The target is a LytTR family transcriptional regulator from Arachidicoccus sp. B3-10, or possibly one domain of it.

Target sequence: MEKIYFSEIRVLKAAENYVTLILEDRQLFGHITMQQILSQLLADDFIQTHKSFIVSIKDIEYVNTNSIGIKNMEIPIGKTFKTALKDKLRKKK

The binder is a 92-residue minibinder that starts as: SNAAYDEAKRALEKLGEIQEKEIRKIYKSIRKDDLEDLKKELKKAKSKEEAEKLKKEYEKEYKDYKRIEERMIISIKEELEEELRRERRRAQ

Predicted complex (target, then binder):
Amino acid sequence: MEKIYFSEIRVLKAAENYVTLILEDRQLFGHITMQQILSQLLADDFIQTHKSFIVSIKDIEYVNTNSIGIKNMEIPIGKTFKTALKDKLRKKK
Amino acid sequence: SNAAYDEAKRALEKLGEIQEKEIRKIYKSIRKDDLEDLKKELKKAKSKEEAEKLKKEYEKEYKDYKRIEERMIISIKEELEEELRRERRRAQ
Repeated sequence: MEKIYFSEIRVLKAAENYVTLILEDRQLFGHITMQQILSQLLADDFIQTHKSFIVSIKDIEYVNTNSIGIKNMEIPIGKTFKTALKDKLRKKK
Repeated sequence: SNAAYDEAKRALEKLGEIQEKEIRKIYKSIRKDDLEDLKKELKKAKSKEEAEKLKKEYEKEYKDYKRIEERMIISIKEELEEELRRERRRAQ
């Protein structure tokens, strides 16, 4: 089982029974729930943008109405997550 | 060797298909949730004008999320193409 550091994680993508961890130069799959991995993440370093997506705050490059840009990816922002995300990003500045 | 490259190419193509399928599934769920939200808001609408505004906003959001979905698929394919270029260089 590979060791990863939370600082390597850019995006977490949830599917039914597993989570995809998108790192700087690779992807890993874990058979854990989104809830389980959220309990292990540092809340100040990550933000949930959608029920299926969590992103690393330090890696955010731009923010649109319905998405966040991270490197060459565009990650959706769910309607119900917009207010909490805006408030959290404002406090980080 | 060519045989190792062909095997790597097949594996990367299958990985791309799996990843695209997963992404399409996630965005299908987004669209389903958004449609359910629209149905709830239409039940609360007090006029035909309010209902039409809600439908127009839903259509605008649908198009934007579809654009975002397609960009994510494109980004994955670009990463796989780059990995395939690395595999070709190793075979040389």

The site is built mostly from strands and loops. The target's Phe53, Ile75 and Pro76 offer a hydrophobic patch, bordered by the polar Lys13, Tyr18, Lys51, Asn66 and Glu74, and the binder lays two helices against it. Every structure and outcome here is computed rather than measured, so all statements about binding are predictions. Mutations are always in the binder, and each round builds on the best design so far.

## Round 1: positions 22, 26 and 65

Glutamate 22 goes to alanine, isoleucine 26 to lysine and tyrosine 65 to leucine. Glu22 hydrogen-bonds to the target's Tyr18, Ile26 rests on its Lys13 and Phe53, and Tyr65 contacts its Asn66, Pro76 and Ile77 backbone. The variant comes out far behind in the prediction, with no reliable placement on the target. Lost hydrogen bonds and a positive charge beside the target's Lys13 could both contribute.

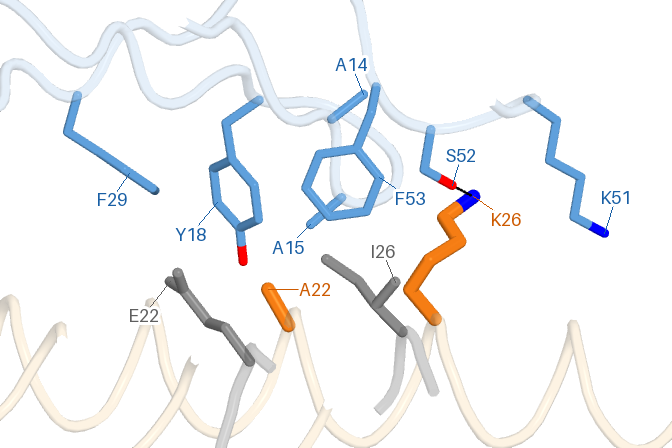
Isoleucine 26 to lysine and glutamate 22 to alanine near the target's Tyr18 and Phe53, with old side chains gray, new ones orange and target residues blue. Each close-up shows one of several predicted models, with close polar atoms joined by dashes; the text counts only contacts that most of the models share.

## Round 2: positions 64 and 75

Next come aspartate 64 to glutamate and serine 75 to tryptophan. The original residues hydrogen-bond to the target's Asn66 and Asn72 backbone, respectively. The prediction puts this pair far behind and leaves the docking uncertain. Both side chains grow, perhaps too much for such close polar contacts.

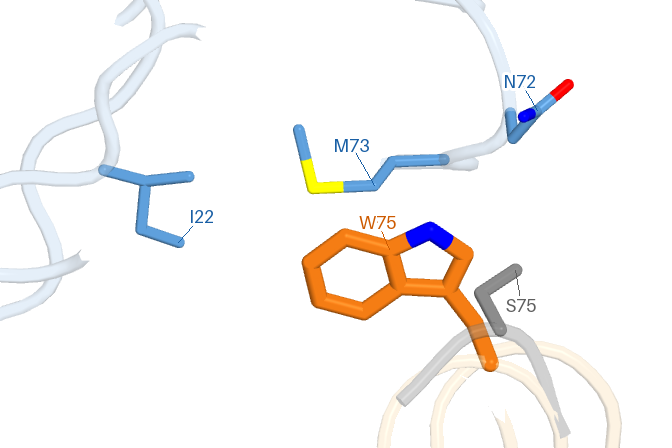
Serine 75 to tryptophan, with the target's Ile22, Asn72 and Met73.

## Round 3: positions 27, 64 and 67

Tyrosine 27 to glutamine and arginine 67 to glutamine accompany aspartate 64 to glutamate. Tyr27 lies on the target's Pro76, Arg67 forms a salt bridge with its Glu74, and Asp64 bonds to its Asn66. This combination comes out far behind, without a trustworthy model of the complex. Giving up an aromatic ring and a charge pair together is plausibly costly.

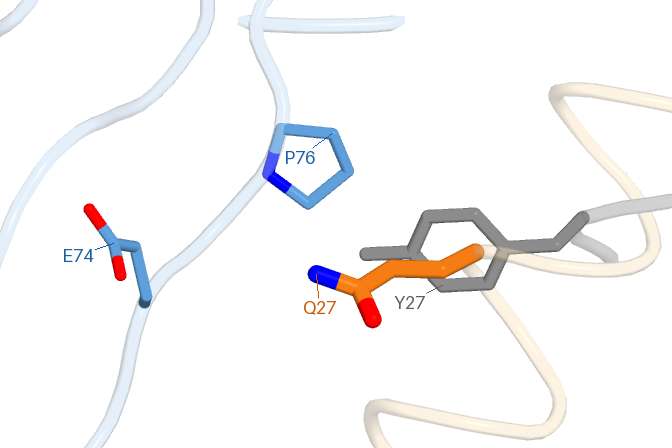
Tyrosine 27 to glutamine beside the target's Glu74 and Pro76.

## Round 4: positions 22, 23 and 25

The mutations are glutamate 22 to lysine, isoleucine 23 to phenylalanine and lysine 25 to glutamine. Glu22 bonds to the target's Tyr18, Ile23 grazes its Lys13, and Lys25 has no consistent partner. The variant falls far behind in the prediction, and its position is unresolved. Reversing a charge near the target's Lys13 is one suspect, and the added bulk at 23 another.

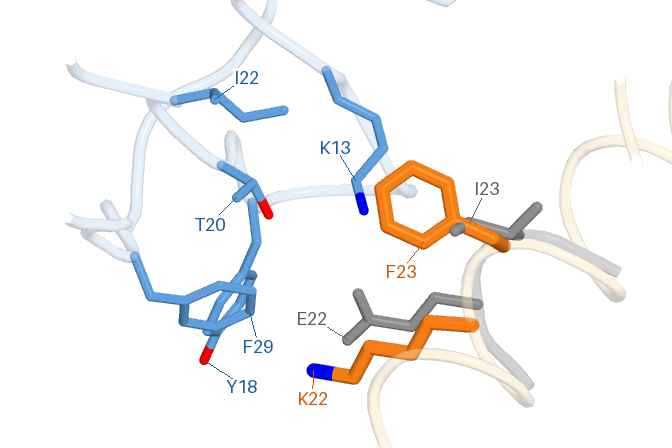
Glutamate 22 to lysine and isoleucine 23 to phenylalanine near the target's Lys13 and Tyr18.

## Round 5: positions 22 and 75

Glutamate 22 to glutamine and serine 75 to leucine alter the partners of the target's Tyr18 and Asn72 backbone. Together they come out behind in the prediction, again with no dependable docking. Glutamine can still hydrogen-bond but has no charge, and leucine lacks serine's hydroxyl; either loss might matter.

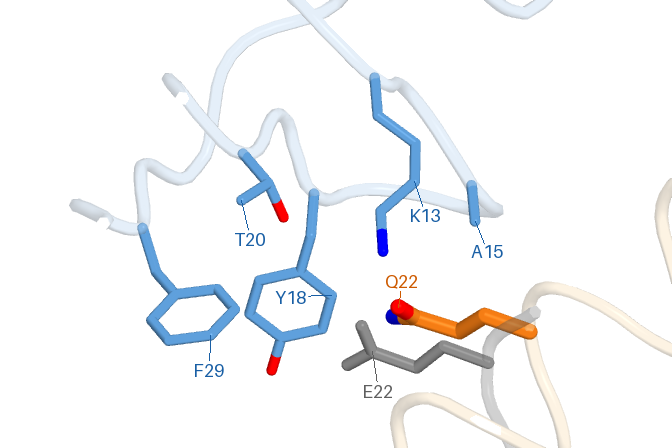
Glutamate 22 to glutamine, with the target's Lys13, Tyr18 and Phe29.

## Round 6: position 68

Isoleucine 68, nestled against the target's Asn66, Ser67 and Glu74, goes to valine. That alone leaves the design far behind in the prediction, with no convincing binding arrangement. Valine is just one carbon smaller, which suggests that the starting interface depends on filling this space fully.

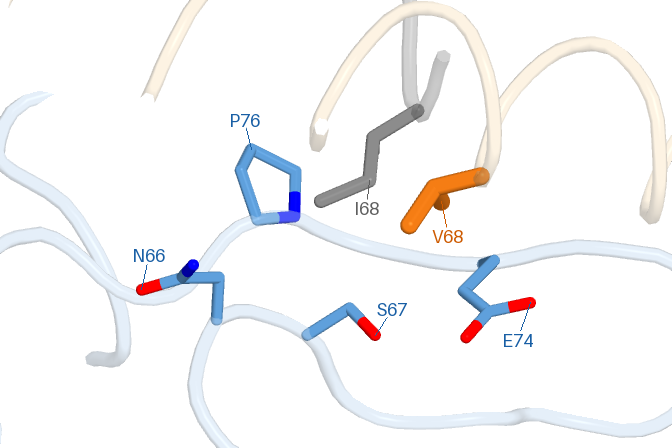
Isoleucine 68 to valine among the target's Asn66, Ser67, Glu74 and Pro76.

## Round 7: positions 65 and 71

Tyrosine 65 goes to arginine and arginine 71 to tryptophan. Tyr65 leans on the target's Asn66 and Pro76 and bonds to its Ile77 backbone, while Arg71 pairs with its Glu74. The variant comes out far behind and cannot be placed with confidence. A salt bridge is forfeited and, as with leucine in round 1, position 65 loses its ring and hydroxyl, which may both be needed.

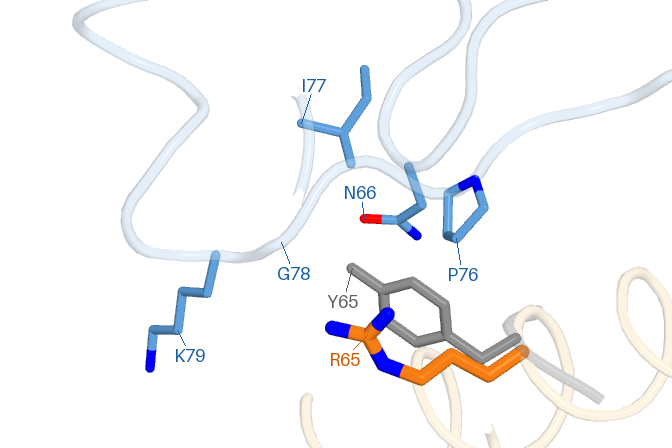
Tyrosine 65 to arginine, laid onto the earlier design's pose, near the target's Asn66, Pro76 and Ile77.

## Round 8: position 19

Glutamine 19, which hydrogen-bonds to the target's Gln27, goes to tyrosine. In the prediction this single mutation lands far behind, and no clear docking emerges. A large, rigid ring probably cannot reproduce the contact of a slender, flexible amide.

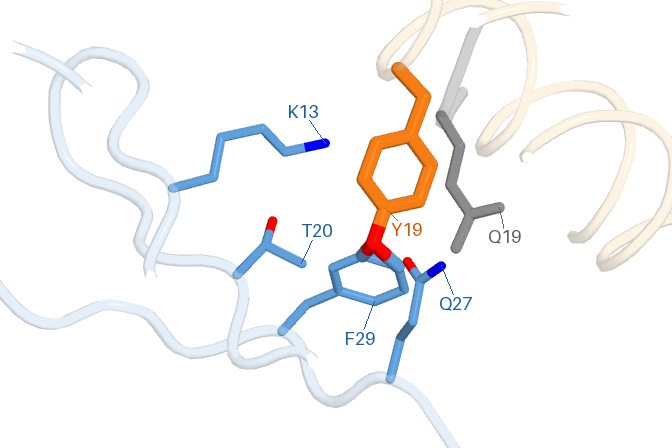
Glutamine 19 to tyrosine, with the target's Lys13, Gln27 and Phe29.

## Round 9: positions 23 and 67

Isoleucine 23 to threonine is paired with arginine 67 to alanine. Ile23 only brushes the target's Lys13, whereas Arg67 has the salt bridge to its Glu74. The pair comes out behind, with the complex poorly defined. Losing that bridge, as in round 3, is a reasonable explanation, though threonine may share the blame.

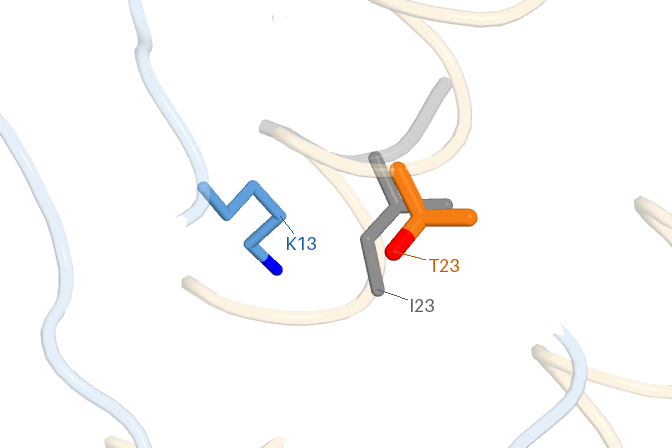
Isoleucine 23 to threonine beside the target's Lys13.

## Round 10: position 27

Tyrosine 27, lying on the target's Pro76, goes to phenylalanine. This comes out ahead in the prediction and becomes the best design so far. Phe27 keeps the proline contact; elsewhere, the binder's Ser75 gains the target's Met73 while its Ile26 slips off the target's Lys13. Aromatic rings stack well on proline, and the ring seems to be what counts, since glutamine was part of a losing variant. The hydroxyl may have been costly to shield from water.

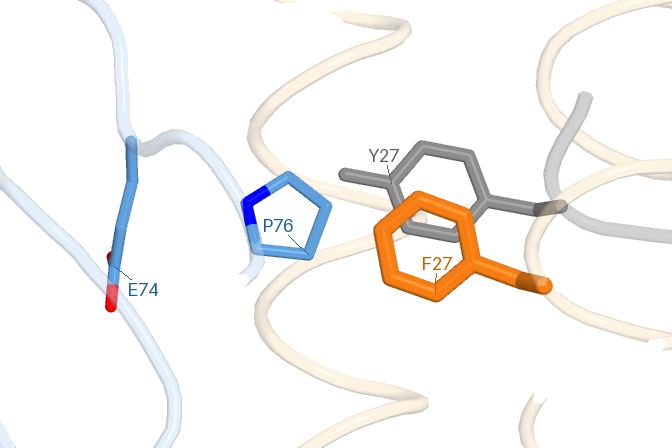
Tyrosine 27 to phenylalanine next to the target's Pro76 and Glu74.

## Round 11: positions 74, 79 and 83

The second helix receives isoleucine 74 to glutamate, glutamate 79 to histidine and glutamate 83 to glutamine. Of the old residues, only Glu79 reaches the target, lightly, at Gln27. The prediction puts the trio ahead, and all three are carried forward.

His79 hydrogen-bonds to the target's Glu24 backbone and lies against its Asp25 and Gln27. Gln83 rests on the target's Arg26 and bonds to its Gln27 backbone, while the binder's new Glu74 has no lasting contact. Removing negative charges near this acidic loop likely lets the interface extend, though no mutation can be credited alone.

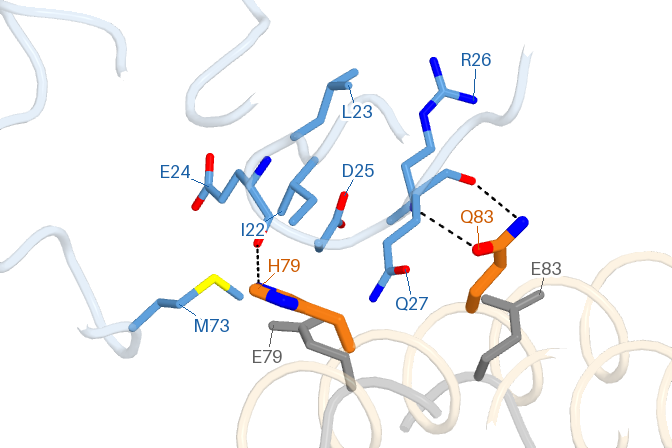
Glutamate 79 to histidine and glutamate 83 to glutamine along the target's Glu24, Asp25, Arg26 and Gln27.

## Round 12: position 71

Arginine 71, by now only skimming the target's Glu74, goes to lysine. The two designs come out about level in the prediction, so arginine stays. Lys71 lies against that glutamate and forms a salt bridge with it, suggesting that either positive side chain serves.

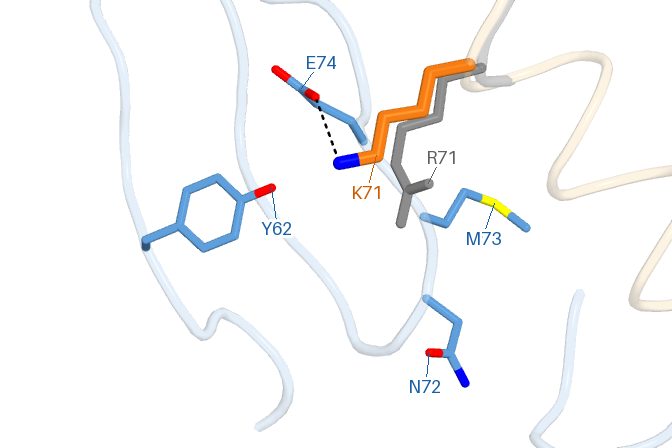
Arginine 71 to lysine, with the target's Tyr62 and Glu74.

## Round 13: positions 61 and 72

Glutamate 61 goes to aspartate and methionine 72 to leucine. Glu61 is now at the fringe of the target's Asn66 and Lys82, and Met72 sits on its Phe53 and Met73. This variant comes out ahead and takes over as the best design so far.

Asp61 hydrogen-bonds to the target's Asn66, and Leu72 keeps only the Phe53 contact. The binder's Ile26 regains the target's Lys13, and its His79 reaches the target's Met73. Shorter, less flexible side chains may seat the helix more precisely, but their separate contributions are unknown.

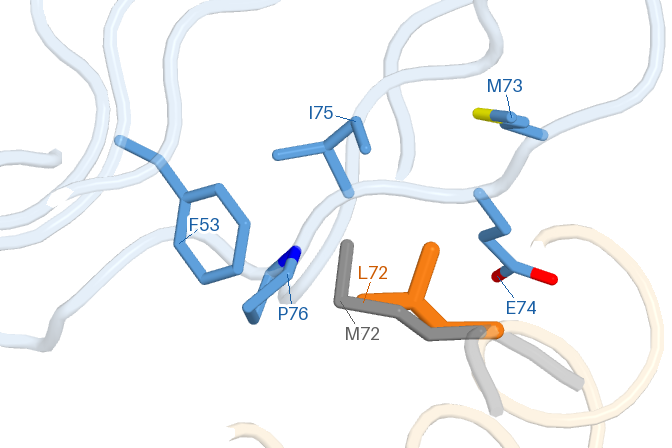
Methionine 72 to leucine near the target's Phe53, Met73 and Ile75.

## Round 14: positions 16, 19 and 52

Here we have glycine 16 to alanine, glutamine 19 to isoleucine and glutamate 52 to lysine. Only Gln19 has a steady partner, now a hydrogen bond to the target's Lys13. The set comes out far behind in the prediction.

Ile19 hardly reaches the target's Lys13 and Gln27, and the other two still make no stable contact. The binder's Glu22 loses a salt bridge to that lysine, and its His79 loses the target's Ile22 and Leu23 backbone. Taken with round 8, this suggests position 19 favors a flexible polar side chain.

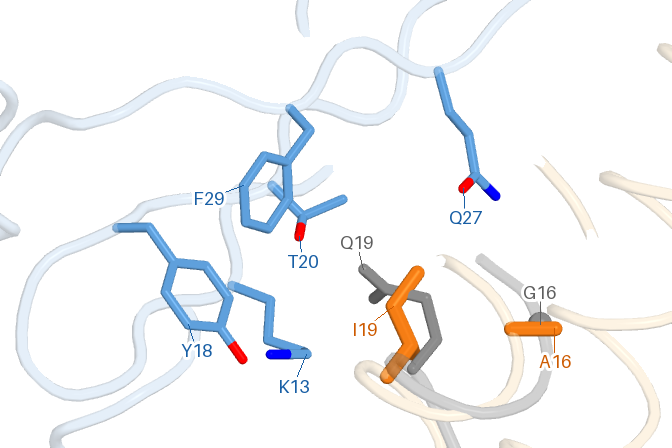
Glutamine 19 to isoleucine and glycine 16 to alanine near the target's Lys13, Gln27 and Phe29.

## Round 15: positions 15, 64 and 79

Leucine 15 goes to proline, aspartate 64 to phenylalanine and histidine 79 to glutamine. Leu15 rests on the target's Phe29, Asp64 bonds to its Asn66, and His79 engages its Ile22 through Gln27 and its Met73. The prediction leaves this variant far behind.

Pro15 loses contact and may distort the helix. Phe64 lies on the target's Asn66 and Ser67 without a hydrogen bond. Gln79 keeps histidine's hydrogen bonds but less of its packing. The binder's Leu72 and Ile76 gain packing, but its Tyr65 loses the target's Pro76 and the bond to Asn66, and its Arg67 loses its salt bridge, so the damage appears widespread.

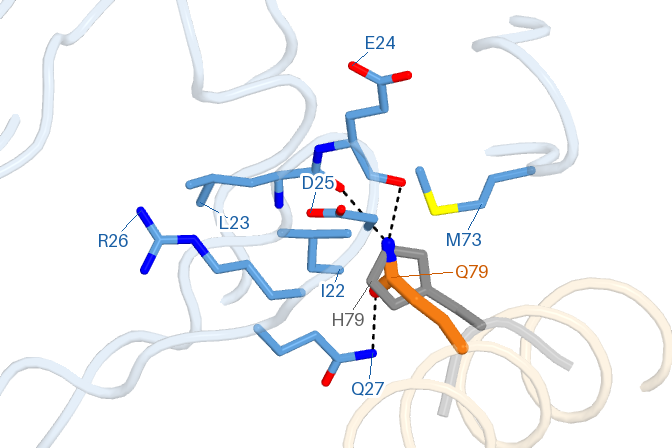
Histidine 79 to glutamine beside the target's Ile22 through Gln27 and Met73.

## Round 16: positions 71, 76 and 80

Arginine 71 to lysine returns, with isoleucine 76 to threonine and leucine 80 to isoleucine. The old residues contact the target's Glu74, Met73 and Gln27, respectively. The result comes out roughly even in the prediction and is not kept. Lys71 preserves the salt bridge, while Thr76 and Ile80 make only glancing contact. The binder's Ser75 loses its backbone hydrogen bond and its His79 loses the target's Met73, so these contacts appear dispensable here.

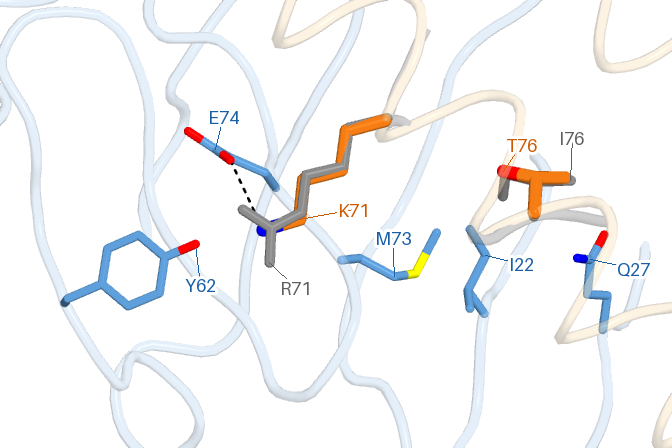
Arginine 71 to lysine and isoleucine 76 to threonine, with the target's Gln27, Met73 and Glu74.

## Round 17: positions 15, 33 and 64

Leucine 15 to isoleucine comes with aspartate 33 to tryptophan and aspartate 64 to isoleucine. Leu15 contacts the target's Phe29, Asp33 forms a salt bridge with its Lys51, and Asp64 bonds to its Asn66. The variant comes out far behind, with no credible docking. Replacing both aspartates with hydrophobic residues likely strands their polar partners.

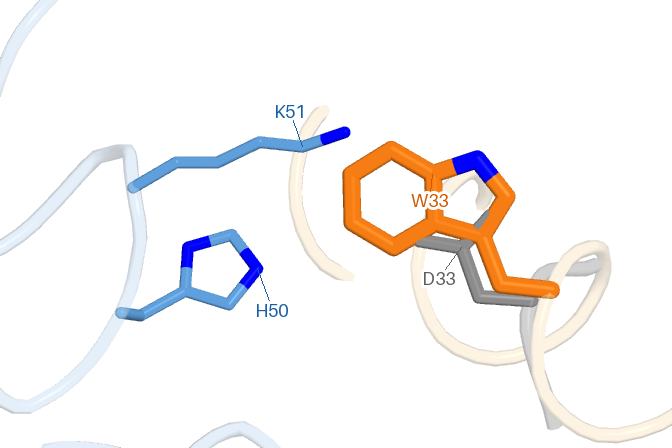
Aspartate 33 to tryptophan, laid onto the earlier design's pose, beside the target's His50 and Lys51.

## Round 18: position 82

Glutamate 82, which has no regular target contact, goes to isoleucine. It comes out neither ahead nor behind in the prediction, so glutamate stays. Ile82 meets the target's Asp25, but the binder's Arg86 stops packing there, apparently an even trade.

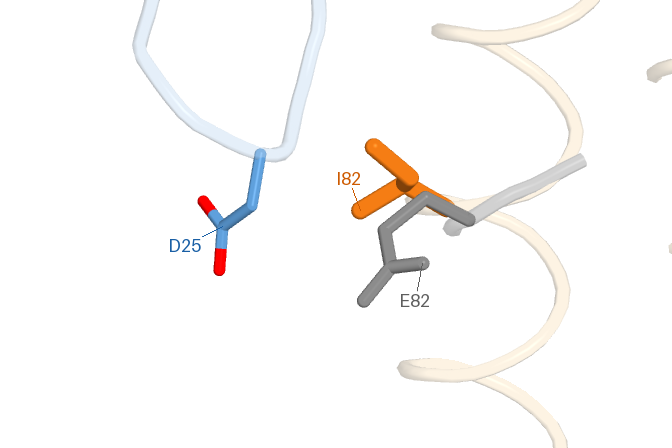
Glutamate 82 to isoleucine beside the target's Asp25.

## The resulting design

The best design overall is that of round 13, carrying Phe27, Asp61, Leu72, Glu74, His79 and Gln83. It comes out far ahead of the start in the prediction, with a confidently modelled interface.

Final sequence: SNAAYDEAKRALEKLGEIQEKEIRKIFKSIRKDDLEDLKKELKKAKSKEEAEKLKKEYEKDYKDYKRIEERLIESIKEHLEEQLRRERRRAQ

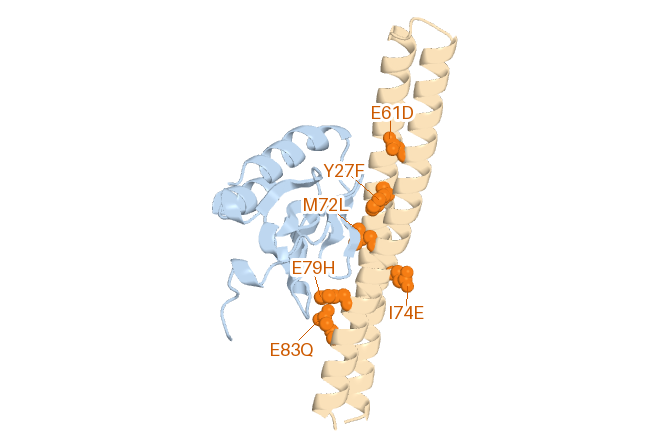
The whole final complex, with the target pale blue, the binder pale orange and side chains that differ from the start as orange spheres.

## What this target wants

The predictions favor a closely fitted hydrophobic center. The binder's Phe27, Ile30, Tyr65 and Ile68 gather on the target's Pro76, and its Ile26 and Leu72 cover the target's Phe53. Single mutations support a plain aromatic ring at 27 and isoleucine over valine at 68.

Around this center, they favor matched polar partners: Gln19 and Glu22 for the target's Lys13 and Tyr18, Asp33 for its Lys51, Asp61 and Asp64 for its Asn66, and positive side chains at 67 and 71 for its Glu74. His79, Gln83 and Arg86 extend the interface along the target's Glu24 to Arg26 loop. Much of this evidence comes from grouped mutations, so individual assignments are tentative.

Binder positions 76, 80 and 82 look tolerant, and lysine can stand in at 71. The predictions argue against shrinking the central Ile68, putting proline in a helix, or replacing the polar residues at 19, 33, 64 and 75 with bulky or hydrophobic ones.